# Side-chain swaps in a minibinder against methylated-DNA--[protein]-cysteine S-methyltransferase

The target was the methylated-DNA--[protein]-cysteine S-methyltransferase from Actinomycetes.

Target sequence: MSRAGTSDTAAGSATAATAERVGTPVGPLWVVTEGEVLVLAGFAPDLEQVTGALGVPTVAARVRTRQEGASRAAAAVAAYLEGDLGALDRVAVRQPGTPRMQDVWRRLRAVPAGATTTYGTLLPEAPRLAARACAVNRVTLFVPCHRVHRADGHLGGYTWGLEVKTWLRDFEASSPTGGS

Starting binder sequence: SNFFPKTEGESFEFMRMVPRTISSLVGAGRAQDAFYWLEQLIERSDDEDDKEYLRVKLQEVKDYVAQ

Structure prediction before any mutation:
């Protein structure tokens, strides 16, 4: 038992962040947590590509530790990939946004894996705002903007590319492990 | 540009551009240009939700520079 080890971390930062890389069939997923709260998730080979694409220098500056797959968020991704599609919902998330964007992201988390919705169903009074909220979503996968598409059936955008969006939707629609 | 999107797809692409532009300017050591650019977007926007998001983003960049 050591008091000295914890004192160094506390003295250095109130909100230090940990970045982790998790392997997936569509490439690495980077997750960043502050304490037990997930604040960033994105599909890119490097963390810097994730923080660059999301324009989050404040989060990047707080990353003090990098590790491989040890957090609750990383474990939830592993469980999700093994067929526990609801595992991601049990991870607390936080990101800045307007009250209406927060509402869109909350509604997105209510869309079950395997189901899809449209921007207009998420926010009937302002479908274009729903699309903008998806575009600036920093916590992709866990706030599942891959489950939303345009009313005409086209996928719409996805920050990490439509190949990743398609894979996630197909994966969630298929049988767990051992299916097709 | 004063272009404001009319479709869901245009809105997605417009708002995806904002964080990328910030990353480019901040990464080049041009944070004051990022402030000016965001302030211009706020002033020219006629959408209160967009203005509010851009103000959140402007404050985030200011906090980063001030550390």

All structures and effects on binding described here were inferred by computation, and none was measured.

## Round 1: Y53E

Tyr53, in helix 3 of the binder, rested against target Met101 and Val136. Its swap to glutamate was predicted to destabilize the complex, and the starting design remained the parent. Glu53 reached only Met101, while binder Lys6 and Glu52 lost contacts with target Arg128 and Thr98, respectively. In this parent, the glutamate probably gave up hydrophobic packing without finding a charged partner in return.

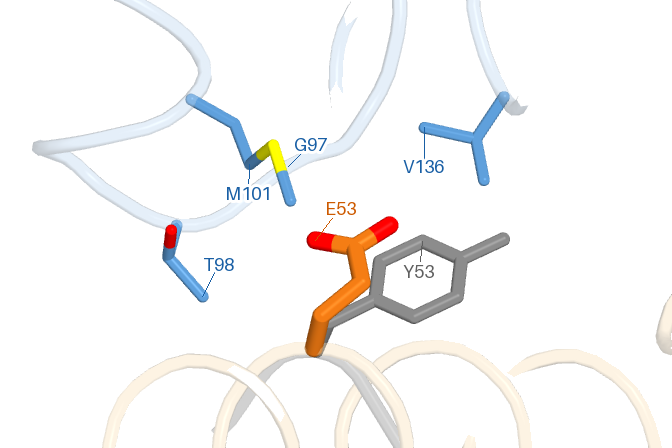
Y53E beside target Gly97, Thr98, Met101 and Val136, with the old side chain in gray, the new one in orange and target residues in blue. Each close-up shows one of several predicted models, with close polar atoms joined by dashes; the discussion ignores those that don't recur across predictions.

## Round 2: T7G

Binder Thr7, a loop residue that only grazed target Arg128, became glycine. Predicted stability was essentially unchanged, and the parent was kept. Gly7 had no lasting contact with the target, and binder Glu8 came away from Arg128, suggesting that neither contact had contributed much.

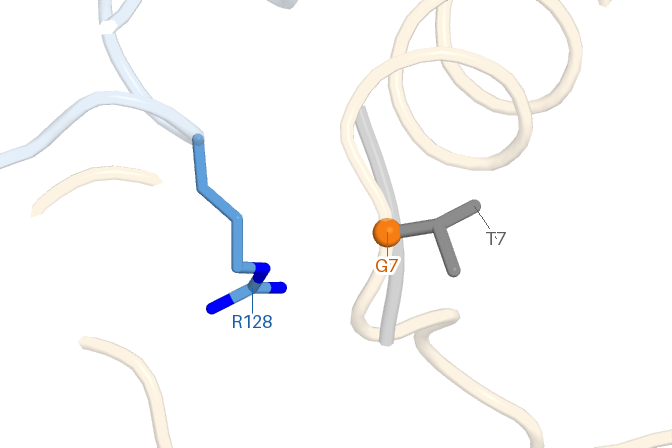
The T7G swap near target Arg128.

## Round 3: Y64R

Arginine replaced Tyr64, which lay against target Pro57, Thr58 and Ala61 near the end of binder helix 3. The swap was predicted to destabilize the complex and was dropped. Arg64 merely brushed Pro57 and Thr58, and hydrogen bonds from binder Ser23 to target Gly52 and from binder Glu60 to Thr58 disappeared. A flat aromatic ring probably covered this uncharged patch better than a flexible, charged chain.

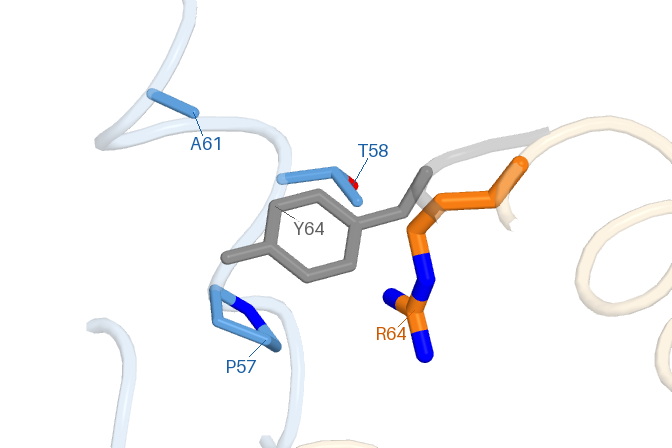
Y64R with target Pro57, Thr58 and Ala61.

## Round 4: S23T/E60H

Ser23, in binder helix 1, touched target Gly52 and hydrogen-bonded to its backbone. Glu60, in binder helix 3, hydrogen-bonded to target Thr58 and formed a salt bridge with target Arg138. Swapping them for threonine and histidine was predicted to destabilize the complex greatly, so the parent stood.

Thr23 preserved the serine's contacts, whereas His60 lost both partners and met target Pro96 instead. Histidine cannot supply a negative charge to Arg138, making E60H the likelier cause, although neither swap was tested alone.

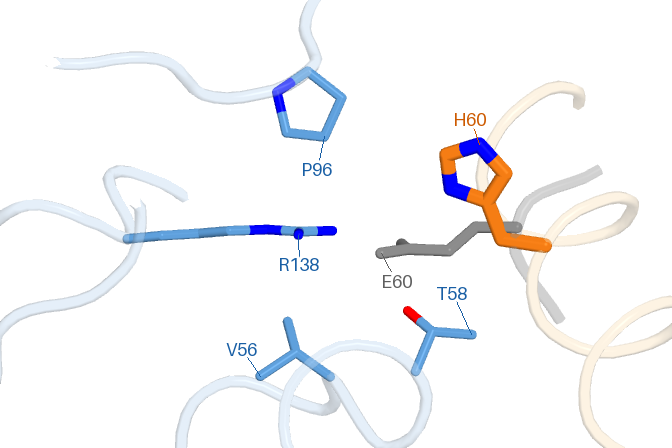
E60H among target Val56, Thr58, Pro96 and Arg138.

## Round 5: K6Y

In the binder loop, Lys6 hydrogen-bonded through its backbone to target Arg128. Tyrosine here was predicted neither to stabilize nor to destabilize the complex, and was not adopted. The bond persisted, as a main-chain interaction can when the side chain changes. Elsewhere, binder Arg16 gained a hydrogen bond to the backbone of target Ala135, and binder Phe12 lost touch with target Cys134.

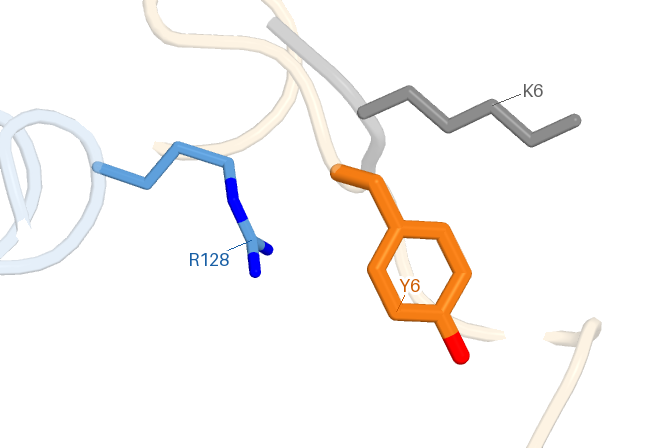
K6Y next to target Arg128.

## Round 6: T7N/Y53E

This round paired asparagine at binder Thr7, which skimmed target Arg128, with glutamate at binder Tyr53, which contacted target Met101 and Val136. A large destabilization of the complex was predicted, and both swaps were discarded.

Asn7 stayed marginal, and Glu53 again kept only Met101. Binder Lys6 and Glu8 both lost contacts with Arg128, with Glu8 picking up target Ala131. The unpaired glutamate probably cost what it had in round 1, but the contacts did not clearly explain the larger penalty.

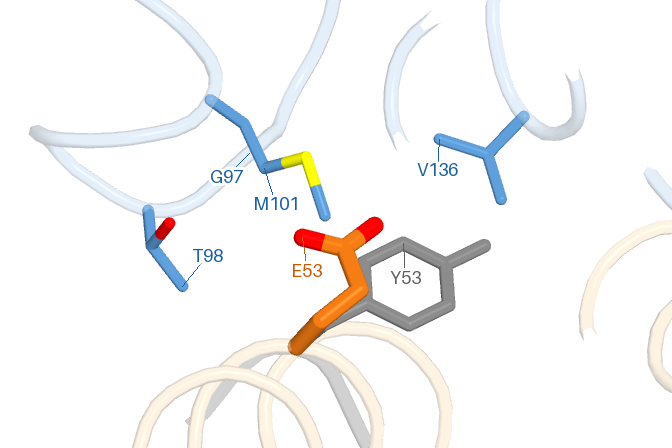
Y53E with target Gly97, Thr98, Met101 and Val136.

## Round 7: F12V

Phe12, in binder helix 1, nestled among target Ala131, Cys134, Ala135, Gly157 and Tyr158. Shrinking it to valine left the complex about as stable in the prediction, and the parent was retained. Val12 touched only Ala131, and binder Glu8 and Ser11 also shed packing contacts. Why so much lost contact cost so little was not evident from the structure.

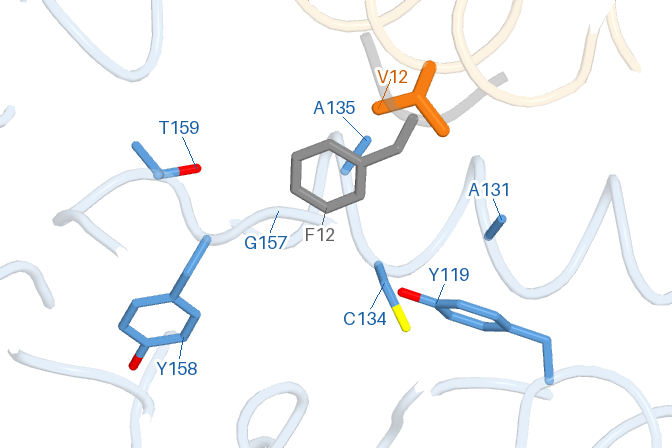
F12V amid target Ala131, Cys134, Ala135, Gly157 and Tyr158.

## Round 8: D50I

Asp50, in binder helix 3, lay against target Arg132 and formed a salt bridge with it. The swap to isoleucine was predicted to stabilize the complex, and this variant became the parent.

Ile50 still leaned on Arg132, and binder Arg16 gained a hydrogen bond to the backbone of target Ala135. Binder Asp49 parted from target Leu129, and binder Glu60 from target Thr58. Arginine has a hydrocarbon stem as well as a charged tip, and nonpolar contact with it may have been worth more than a salt bridge, which must compete with water.

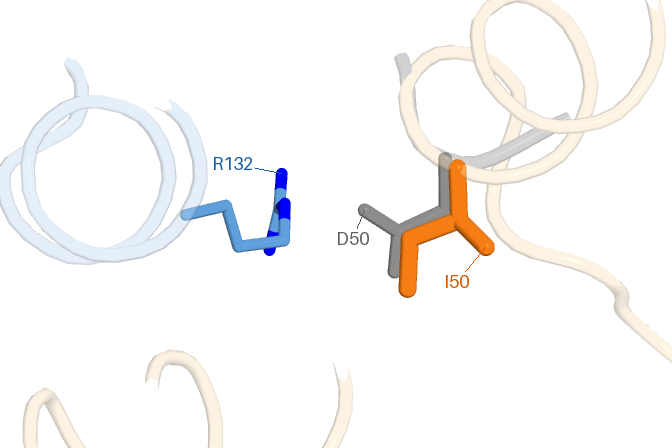
D50I alongside target Arg132.

## Round 9: K6E/E52S

Glutamate replaced binder Lys6, whose backbone bonded to target Arg128, and serine replaced binder Glu52, which met target Thr98 from helix 3. No appreciable change in stability was predicted, and neither swap was kept. Glu6 held the same backbone bond despite its reversed charge, while Ser52 scarcely reached Thr98. Both side chains appeared dispensable, unless their effects had cancelled.

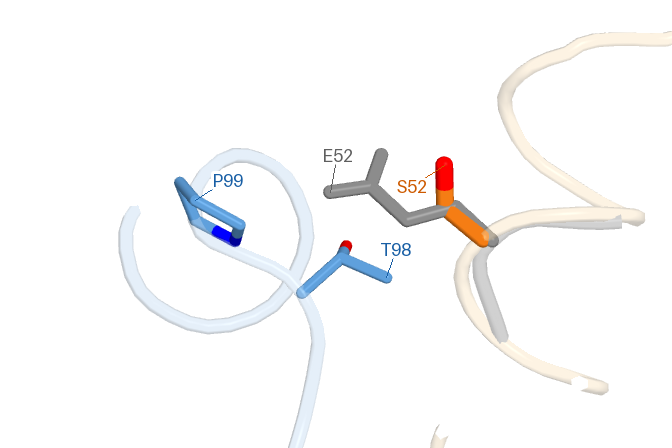
E52S near target Thr98 and Pro99.

## Round 10: S11W/R16Y

Two residues of binder helix 1 became aromatic. Ser11 had sat against target Arg128 and Arg132, while Arg16 had hydrogen-bonded to the backbones of target Ala53 and Ala135 and touched target Thr159. Together, the swaps were predicted to destabilize the complex severely, and they were rejected.

Trp11 found no steady contact. Tyr16 lay along target Ala135, Gly157, Tyr158 and Thr159, exchanging the arginine's hydrogen bonds for one to the Gly157 backbone. Binder Lys6 also lost its bond to Arg128, and binder Glu8 left target Tyr119 and Pro127. The added bulk may have displaced this end of the binder, but the two effects could not be separated.

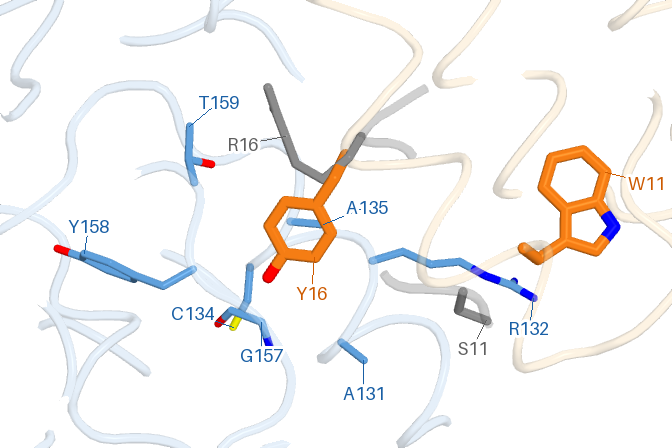
S11W/R16Y with target Arg132, Ala135, Gly157, Tyr158 and Thr159.

## Round 11: K6W/M15F

Binder Lys6, with its backbone bond to target Arg128, became tryptophan, and Met15, which contacted target Arg132 and Val136 from binder helix 1, became phenylalanine. The pair was predicted to destabilize the complex, leaving the parent in place.

Trp6 rested on Arg128 and Arg132 without the backbone bond, and Phe15 added target Ala135 to the methionine's partners. However, binder Glu8 and Ser11 both drew away from Arg128. Either ring may have gained its contacts at the expense of its neighbours.

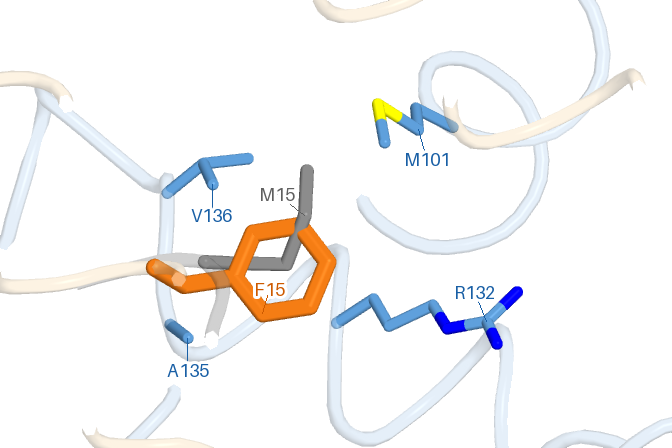
M15F among target Met101, Arg132, Ala135 and Val136.

## Round 12: Y53E

Binder Tyr53, still against target Met101 and Val136, was swapped for glutamate in the parent carrying Ile50. Here the swap was predicted to stabilize the complex, and it was carried forward.

Glu53 touched target Thr98, Met101 and Arg132, forming a salt bridge with the arginine. Binder Asp49 regained target Leu129, and binder Val56 met target Gly97. In rounds 1 and 6, binder Asp50 had already been paired with Arg132. Removing it probably freed the arginine and relieved repulsion between acids a helical turn apart, so that the same swap had the opposite effect.

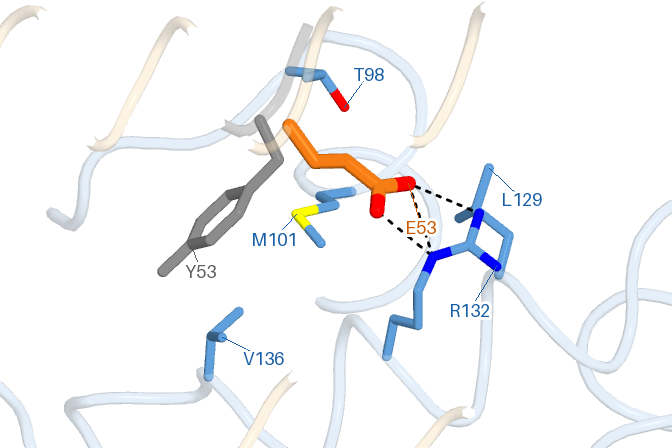
Y53E with target Thr98, Met101, Leu129, Arg132 and Val136.

## Round 13: K6M/F12L

Methionine replaced binder Lys6, by now only in glancing contact with target Arg128. Leucine replaced binder Phe12, which spanned target Ala131, Cys134, Ala135, Gly157 and Tyr158. The combination was predicted to destabilize the complex and was set aside.

Met6 remained peripheral, Leu12 kept only the alanines, and binder Glu8, Ser11 and Glu53 each lost some packing. The missing ring was a plausible cause, yet valine had been tolerated in round 7, so leucine's shape, the altered parent or Met6 could also have mattered.

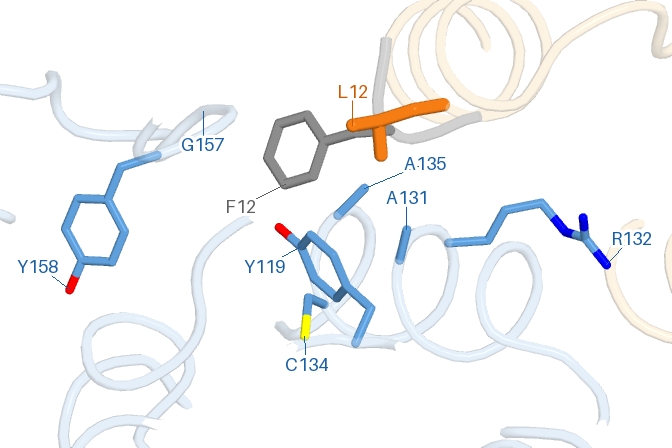
F12L amid target Ala131, Cys134, Ala135, Gly157 and Tyr158.

## Round 14: E53A

Binder Glu53, salt-bridged to target Arg132 and touching target Thr98 and Met101, was trimmed to alanine. This was predicted to destabilize the complex, so glutamate stayed. Ala53 reached only Met101, and contacts recovered by binder Ser11 and Arg16 apparently did not compensate. The result suggested that round 12 had benefited from the glutamate's own interactions, beyond simply removing tyrosine.

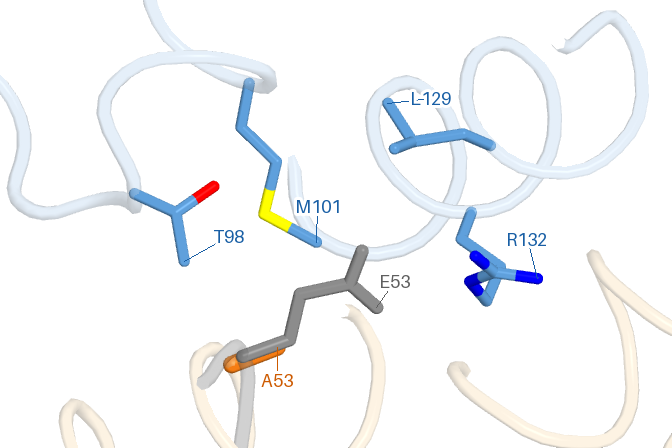
E53A beside target Thr98, Met101, Leu129 and Arg132.

## Round 15: S23M/V26E

In binder helix 1, Ser23 hydrogen-bonded to the backbones of target Gly52 and Gly55, and Val26 abutted target Pro57. With methionine and glutamate in their places, predicted stability hardly moved, and the parent was kept. Met23 lay on Gly55 without the hydrogen bonds, and Glu26 only brushed Pro57. Either the original contacts contributed little or the methionine's packing offset their loss.

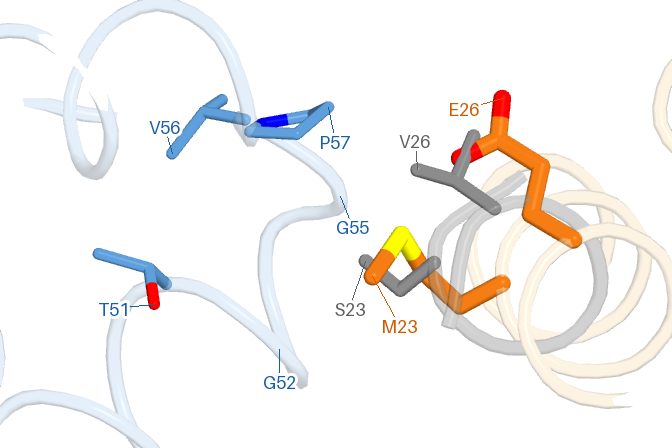
S23M/V26E near target Gly52, Gly55 and Pro57.

## Round 16: P19L/E52A

Pro19, which touched target Leu54 from within binder helix 1, became leucine, while binder Glu52, in faint contact with target Thr98, became alanine. The swaps were predicted to stabilize the complex, and both were retained.

Leu19 bridged target Leu54 and Val136, whereas Ala52 stayed at the margin. Binder Arg16 regained its hydrogen bond to the backbone of target Ala53 and its packing against target Ala135 and Thr159. Leucine offers more hydrophobic surface and restores the helical backbone hydrogen bond that proline cannot donate. It was therefore the likelier contributor, though no variant isolated it.

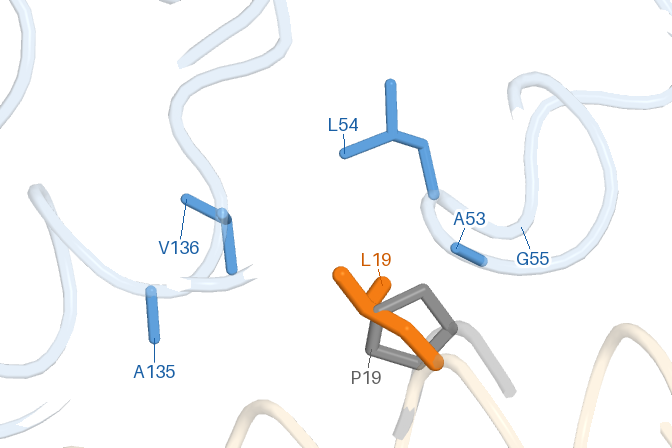
P19L with target Ala53, Leu54, Gly55, Ala135 and Val136.

## What the predictions favored

The best design overall came from round 16 and carried P19L/D50I/E52A/Y53E. Relative to the start, these swaps were predicted to stabilize the complex greatly.

Final binder sequence: SNFFPKTEGESFEFMRMVLRTISSLVGAGRAQDAFYWLEQLIERSDDEDIKAELRVKLQEVKDYVAQ

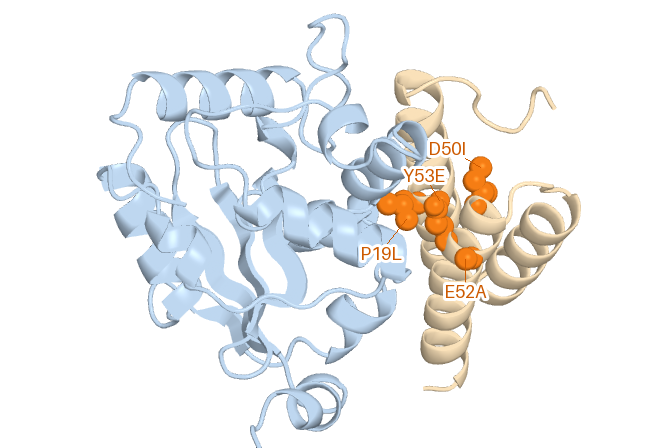
The whole final complex, with the target in pale blue, the binder in pale orange and side chains that differ from the start as orange spheres.

The predictions favored hydrophobic packing accompanied by acids placed where target arginines were available. In binder helix 1, this meant nonpolar Met15 and Leu19 over target Val136 and Leu54, with a small Ser11 and a hydrogen-bonding Arg16 nearby. In binder helix 3, it meant nonpolar Ile50 together with acidic Glu53 at target Arg132, acidic Glu60 facing target Arg138, and aromatic Tyr64 on target Pro57 and Thr58. Binder Glu8 and Asp49 also contacted the target but were never varied.

Binder positions 6, 7, 12, 23, 26 and 52 tolerated at least some swaps, although phenylalanine remained a prudent choice at 12. The predictions disfavored Glu53 alongside Asp50, alanine at 53 and arginine at 64. They also disfavored the paired swaps that removed the acid at 60 or introduced aromatic rings at 11 and 16 or at 6 and 15.